Scientist: How does an antibody grip a site where lysine and arginine sit among greasy methionine and phenylalanine side chains? That is the problem on this mostly loop surface of a bacterial DUF433 domain-containing protein.

The target sequence is: MAKRKEHQTAKRMIGRFVIADPEICHGQPTFRGTRILVADVLEQVAAGIAWETIVEEWRGSVSTDAIAEAVRLASQAFREHAAEYTAPEYVLERVHA

The starting antibody Fv is: VH: QVQLQESGPGLVKPSETLSLTCTVSGFSDGFDWYHWVRQAPGKGLEWLGVIILGGSTAYNTPFTSRLTISVDTSKNQFSLKLSSVTAADTAVYYCARETDFTFDHWGQGTLVTVSS VL: EIVLTQSPDFQSVTPKEKVTITCRASQSASKYLHWYQQKPDQSPKLLIKHATTLESGIPSRFSGSGSGTDFTLTINSLEAEDAATYYCQQTLESPATFGQGTKLEIK

Modelled complex:
Amino acid sequence: MAKRKEHQTAKRMIGRFVIADPEICHGQPTFRGTRILVADVLEQVAAGIAWETIVEEWRGSVSTDAIAEAVRLASQAFREHAAEYTAPEYVLERVHA
Amino acid sequence: QVQLQESGPGLVKPSETLSLTCTVSGFSDGFDWYHWVRQAPGKGLEWLGVIILGGSTAYNTPFTSRLTISVDTSKNQFSLKLSSVTAADTAVYYCARETDFTFDHWGQGTLVTVSS
Amino acid sequence: EIVLTQSPDFQSVTPKEKVTITCRASQSASKYLHWYQQKPDQSPKLLIKHATTLESGIPSRFSGSGSGTDFTLTINSLEAEDAATYYCQQTLESPATFGQGTKLEIK
């Protein structure tokens, strides 16, 4: 009899506020209890939108504590995977040539 | 209505593994997180760890080497194993559900005594 | 780790009096501070969630206030059935932590 895998979940906790659920947004990170993509909120942060305005636009479903966690997770992910990032080929050729 | 019930042996010998199961009615929505909390006689509440559907877990630091929390969705159960127990692990053990950052439903608790 | 310190540890109170219990966090718990009641031989029961919101089915004599590091549970007009131990809990950061508890007894 084949050994059953212990893990066959629909959900993973990434933090207290951030979760990945395969049935929500194709398993992309979302804020717990919502369908709001972490990536969309990070783009709002990158666009310079005040965090209080982001909270209001999502009607309080995303708190400033949740935004802070998302930013910390993004910082950690970039530090751990920085070697996988390469400037576009045309930029590299221009600089080196 | 969600109900939780702990089950398992009430007496465990020192150095052995304490093993408990929480049976949950209403496992179906998949958004809830499931916790183990214990309370030594006459003492306060101590958080042990959490699991969600899918087996993702987090443990309180003193227990990371001894504690395993697992889930069996086909039986609507999640479980606790605490290895190498001593008298200090004598406590009432509670399972609880977390919804929206609060522990809104608790089992009635089960006393586990660690004794020779 | 966020440490929660409750005050007082113990209080003997007269029925119909107002009772105030405080919880101080070692660093901000934001609004993720909750209050539980535990009677002898019973599991904890959620009273107040997110610092100020009364849980469904809980009598209105219970109320919560505060945010950040200083939180208060208030019982207006204490009843005999309120004799219990009360715990605050934060769930902003892992590990989730509880205060040491406040035991209320009736005179």

Colleague: It has to answer both the charges and the nonpolar surface. Numbering sequentially along each chain, heavy E98 forms salt bridges with target R16 and R32, while heavy W33, V50 and I52 gather around target M13. Heavy F101, light Y32 and light L92 cover target F17. Every structure and binding effect here is computed, and none is measured.

Scientist: What happens in the first round, with light T91S and A96L?

Colleague: Computed binding goes up, and this becomes the current lead. Light 91 keeps its backbone hydrogen bond to target R16. Light A96 has no steady contact, whereas leucine reaches that arginine. The extra packing may explain the gain, though the swaps come together.

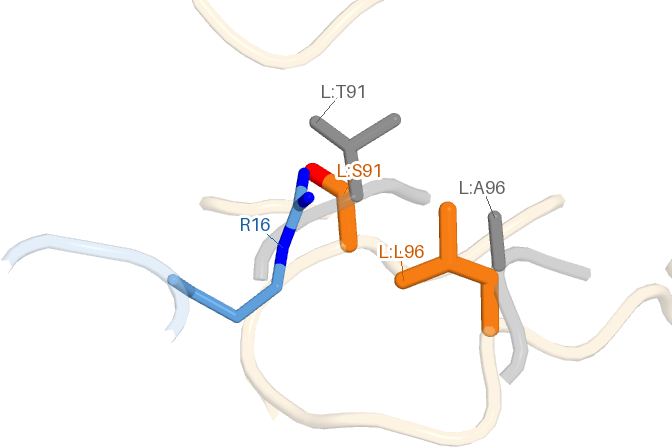
Light T91S and A96L beside target R16, with old side chains gray, new ones orange and target residues blue. These views use one predicted model apiece and draw its polar contacts as dashes; the description keeps to bonds found in a majority of the models.

Scientist: What about heavy D32N with F101V?

Colleague: That is a far poorer predicted binder. In the lead, heavy D32 has no steady partner, but heavy F101 rests against target R16 and F17. Valine may be too short to replace the ring, although the variant cannot be placed reliably enough to tell.

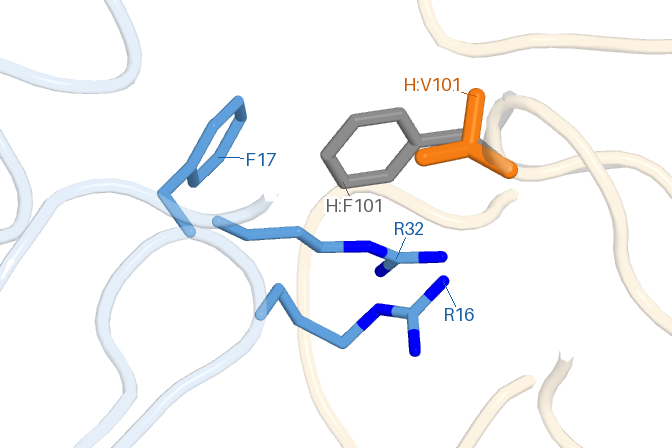
Heavy F101V overlaid on the earlier design's pose, with target R16, F17 and R32.

Scientist: And heavy W33Q and I52D, with light S91T?

Colleague: Computed binding goes down, so the lead stays. Heavy Q33 still touches target M13 and R32, and adds a hydrogen bond to R16. Heavy D52 trades target K11 for R12 and hydrogen-bonds to the M13 backbone. Light 91 keeps its bond. Elsewhere, heavy F31 meets target I19, and heavy G54 bonds to target K11, backbone to backbone. Perhaps these additions cannot repay the loss of nonpolar bulk around the methionine.

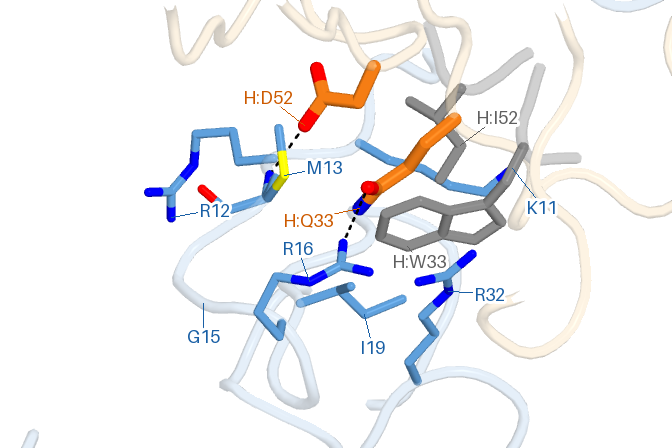
Heavy W33Q and I52D among target residues including K11, M13, R16 and R32.

Scientist: How do heavy V50W, I52Y and F101D fare?

Colleague: They are predicted to be strongly deleterious, with no dependable pose. Heavy V50 and I52 both lie against target M13 in the lead, so large rings might crowd it. Aspartate also removes the ring that meets target R16 and F17. Either change could be costly.

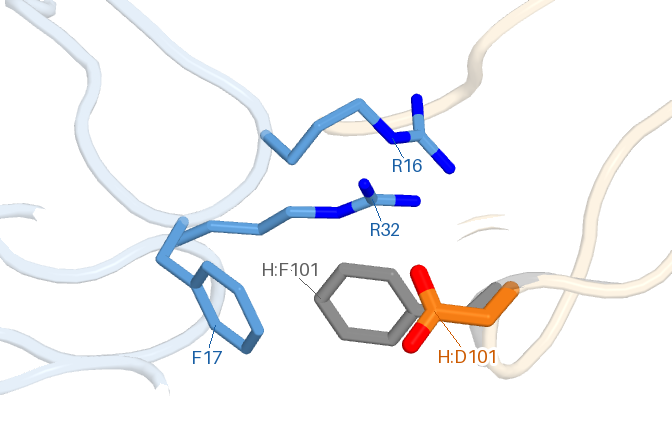
Heavy F101D superimposed on the earlier pose, near target R16, F17 and R32.

Scientist: Suppose the swaps are heavy E98Y and light Y32H?

Colleague: Computed binding falls sharply, and the new contacts are uncertain. Tyrosine lacks the charge that pairs heavy E98 with target R16 and R32. Histidine replaces a light-chain tyrosine that lies against target F17 and D65 and hydrogen-bonds to S63. Losing the salt bridges is a plausible cause, but it is not isolated.

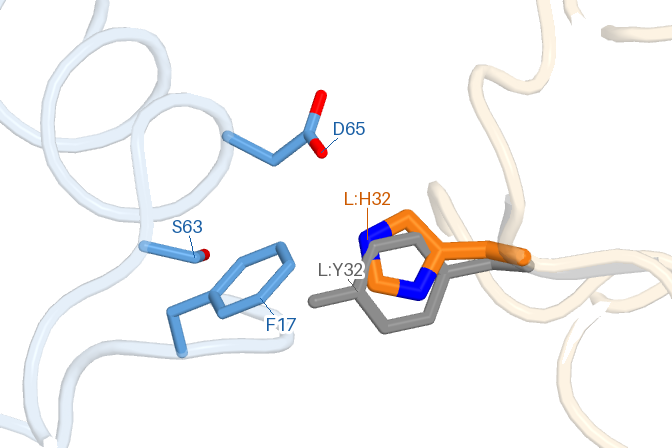
Light Y32H laid onto the earlier pose, with target F17, S63 and D65.

Scientist: What comes of heavy G54L and F101E?

Colleague: The result is a much poorer predicted binder with no trustworthy placement. Heavy G54 only grazes target A10 and K11, though leucine could strain its loop. Glutamate at heavy 101 might seem a match for target R16, but it probably cannot replace a ring's packing against that arginine and F17.

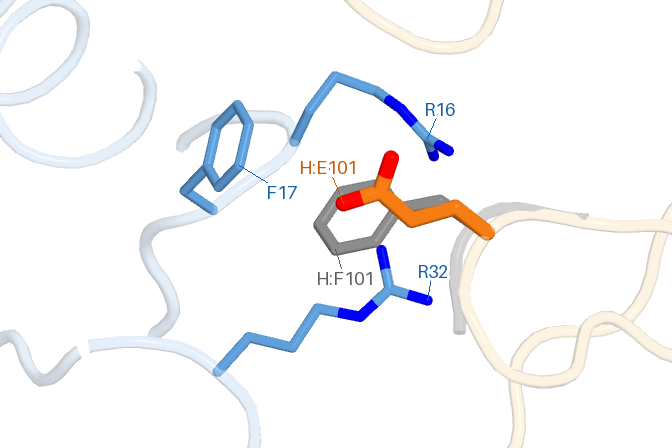
Heavy F101E set on the earlier pose, beside target R16, F17 and R32.

Scientist: And heavy D32W, S56D and F101Q together?

Colleague: Computed binding drops steeply, leaving the lead unchanged and the variant's pose unresolved. In the lead, heavy D32 makes no steady contact, while heavy S56 touches target R12 and M13 and bonds to the M13 backbone. Losing the heavy 101 ring is the recurring suspect, though always in company with other swaps.

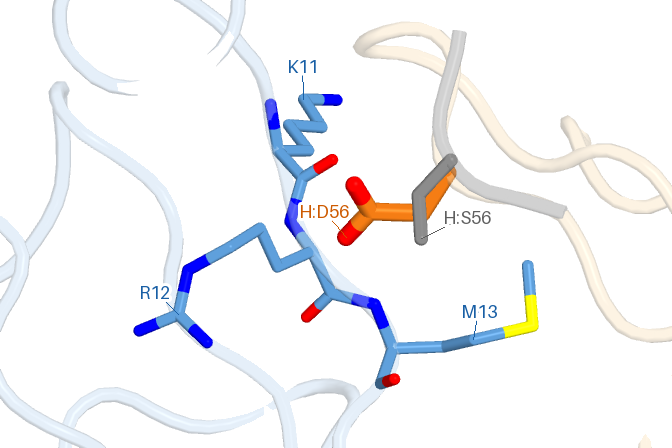
Heavy S56D overlaid on the earlier pose, with target K11, R12 and M13.

Scientist: What do heavy G30D and F31D do?

Colleague: They are predicted to be beneficial, and both enter the current lead. Neither position has a steady contact in the preceding lead. Now heavy D30 makes a backbone hydrogen bond to target K11, and heavy D31 makes one to target R32. Such bonds need no particular side chain, so the aspartates may help by settling the loop or complementing the site's positive charge.

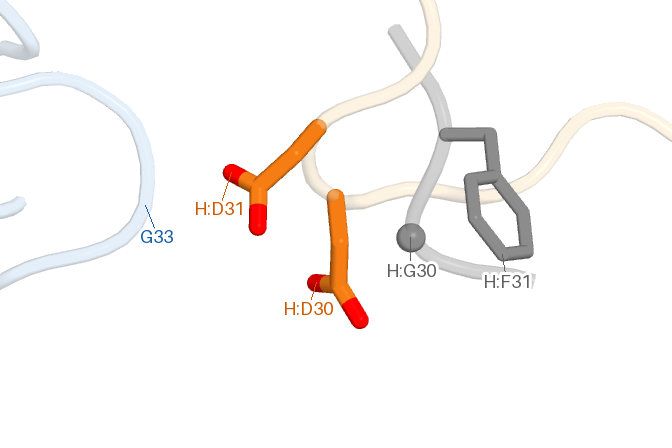
Heavy G30D and F31D, shown with target G33.

Scientist: How about heavy V50I with light S91D?

Colleague: Computed binding goes down a long way, so neither is kept. Heavy 50 still touches target M13, and light D91 adds a salt bridge to its backbone bond with target R16. However, heavy D31 loses its bond to target R32, and heavy W33 loses contact with target R16. The added charge or bulk may disturb neighboring contacts at a cost the salt bridge cannot cover.

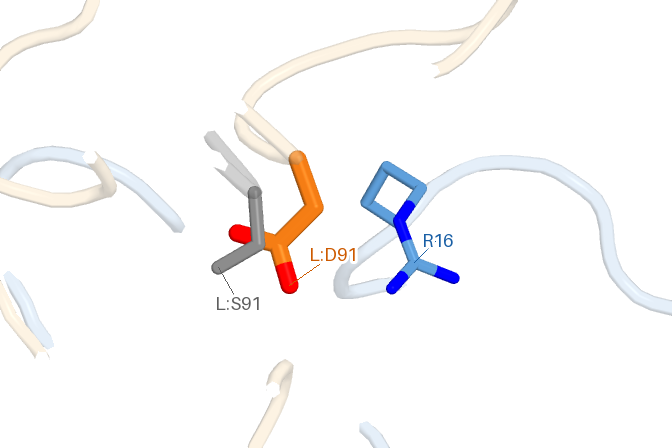
Light S91D next to target R16.

Scientist: What follows from heavy W33T and F101D, plus light L92Q?

Colleague: That round is predicted to be highly deleterious, and no reliable pose emerges. In the lead, heavy W33 spans target M13, R16 and R32, heavy F101 meets target R16 and F17, and light L92 meets target F17 and D65. Making all three polar probably strips away much of the packing.

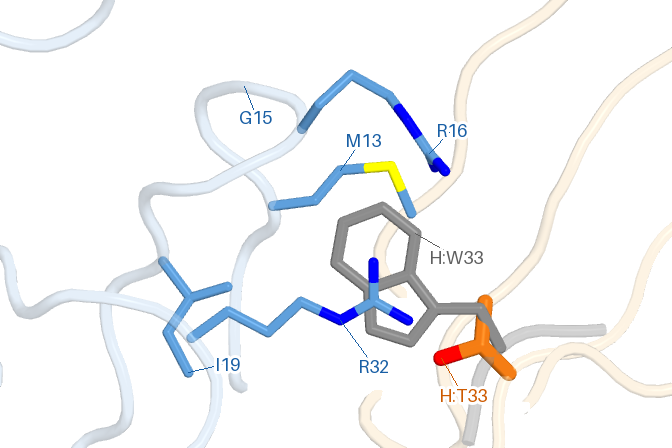
Heavy W33T placed on the earlier pose, with target residues including M13, R16 and R32.

Scientist: And heavy V50Y with I52Q?

Colleague: It is a far poorer predicted binder, whose contacts cannot be assigned. The lead's valine touches target M13, and its isoleucine lies along target K11, R12 and M13. A bulky ring and a polar amide may fit this stretch less well than compact aliphatic groups.

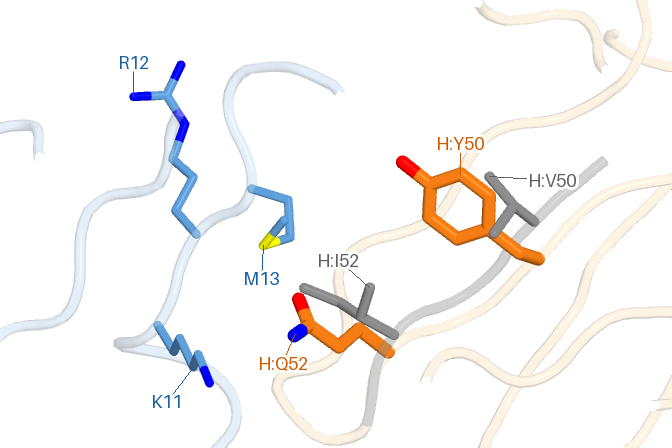
Heavy V50Y and I52Q near target K11, R12 and M13.

Scientist: What about heavy S56D and F101Y, with light S91T?

Colleague: Computed binding rises, and the current lead takes all three. Heavy D56 keeps serine's contacts with target R12 and M13, including the hydrogen bond, while bringing negative charge near the arginine. Heavy Y101 retains target R16 and F17 and also reaches R32. Light 91 returns to threonine with its backbone bond intact. Charge or wider packing could contribute, but no single swap can be credited.

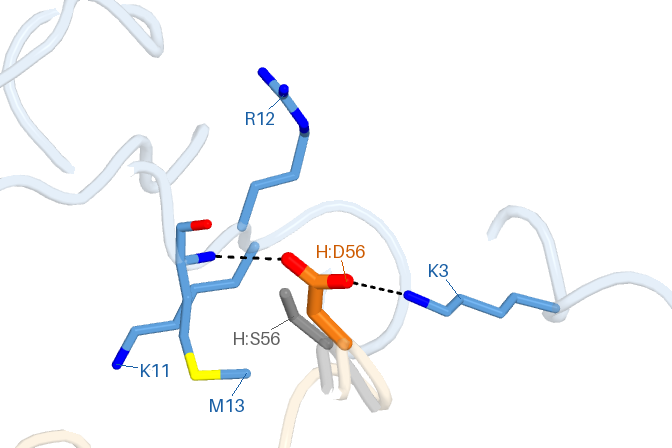
Heavy S56D with target K3, K11, R12 and M13.

Scientist: How does the design respond to heavy I52N, L53G and D56S?

Colleague: Computed binding falls greatly, with no convincing pose, so the lead holds. Heavy I52 and D56 both contact target R12 and M13 in the lead, while heavy L53 has no steady partner. Earlier leads tolerate serine at heavy 56, which suggests the larger problem is the polar asparagine or a loop loosened by glycine.

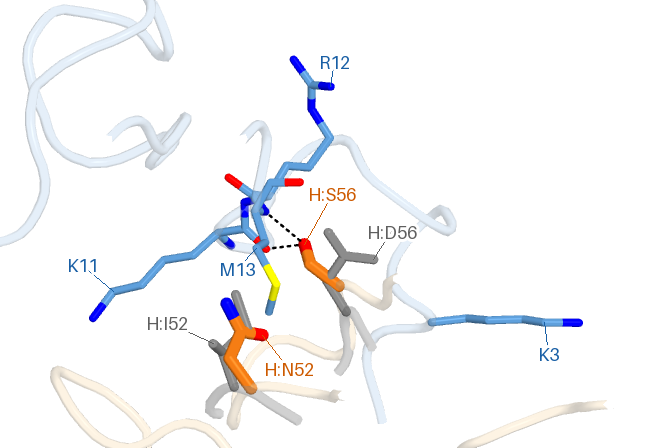
Heavy I52N and D56S beside target K3, K11, R12 and M13.

Scientist: And heavy I52L with Y101F?

Colleague: The pair is predicted to be neutral and is not carried forward. Leucine keeps target K11 and M13 but loses R12, and phenylalanine keeps target R16 and F17 but loses R32. Heavy D31 exchanges its backbone bond to target R32 for a salt bridge with K11. Similar side chains appear tolerated, so the tyrosine hydroxyl seems dispensable.

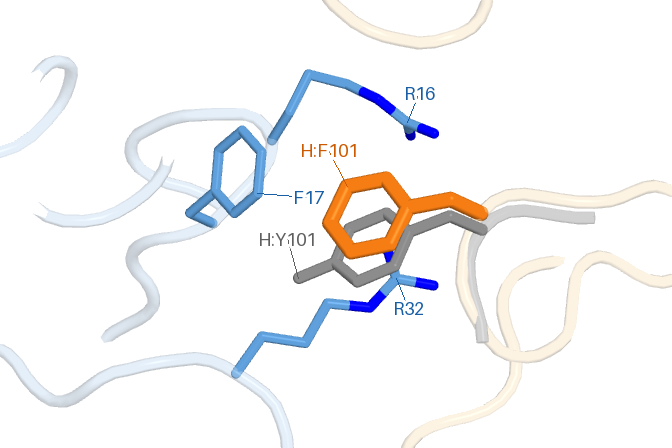
Heavy Y101F with target R16, F17 and R32.

Scientist: What happens with heavy W33S and G55H, plus light Y32F?

Colleague: They are predicted to be severely deleterious, and the pose is uncertain. Serine removes the broad ring against target M13, R16 and R32. Phenylalanine cannot make light Y32's hydroxyl bond to target S63. Heavy G55 has no steady contact, though histidine could alter its loop. These effects cannot be separated.

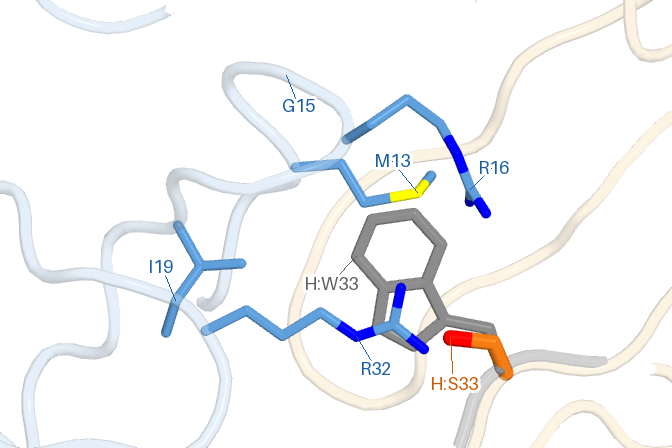
Heavy W33S superimposed on the earlier pose, near target residues including M13, R16 and R32.

Scientist: Which design ranks highest overall?

Colleague: The lead from round twelve, a far better predicted binder than the start, with moderate confidence in its modelled interface. It carries heavy G30D, F31D, S56D and F101Y, plus light A96L.

Its sequence is: VH: QVQLQESGPGLVKPSETLSLTCTVSGFSDDDDWYHWVRQAPGKGLEWLGVIILGGDTAYNTPFTSRLTISVDTSKNQFSLKLSSVTAADTAVYYCARETDYTFDHWGQGTLVTVSS VL: EIVLTQSPDFQSVTPKEKVTITCRASQSASKYLHWYQQKPDQSPKLLIKHATTLESGIPSRFSGSGSGTDFTLTINSLEAEDAATYYCQQTLESPLTFGQGTKLEIK

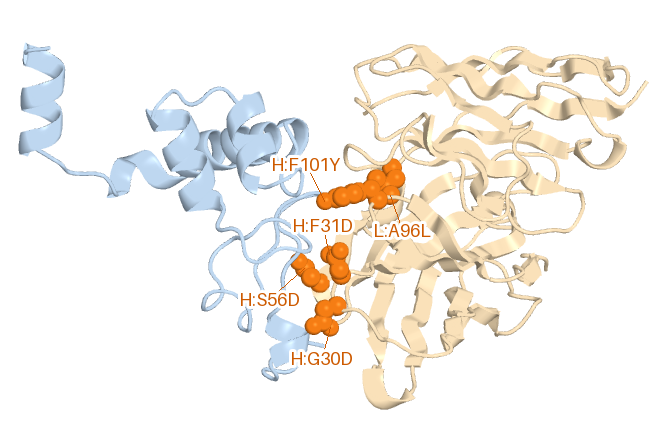
The whole final complex, with the target pale blue, the binder pale orange and side chains that differ from the start as orange spheres.

Scientist: So what does this target want from a binder?

Colleague: As far as grouped swaps can show, the predictions favor tryptophan at heavy 33 and phenylalanine or tyrosine at heavy 101, covering target M13, F17 and the nearby arginines. Around target M13 they also favor valine at heavy 50 and isoleucine or leucine at heavy 52. Heavy E98 supplies the charge for target R16 and R32. Light Y32, L92 and L96 complete the packing, with serine or threonine at light 91.

Aspartates at heavy 30, 31 and 56 belong to favored combinations, although heavy D30 sits near the like charge of target D21. Acid is not welcome everywhere: variants carrying it at heavy 52, heavy 101 or light 91 are all poorer predicted binders. The predictions favor adding charge around an intact nonpolar core, while avoiding large rings at heavy 50, polar groups at heavy 52 and loss of the rings at heavy 33 and 101.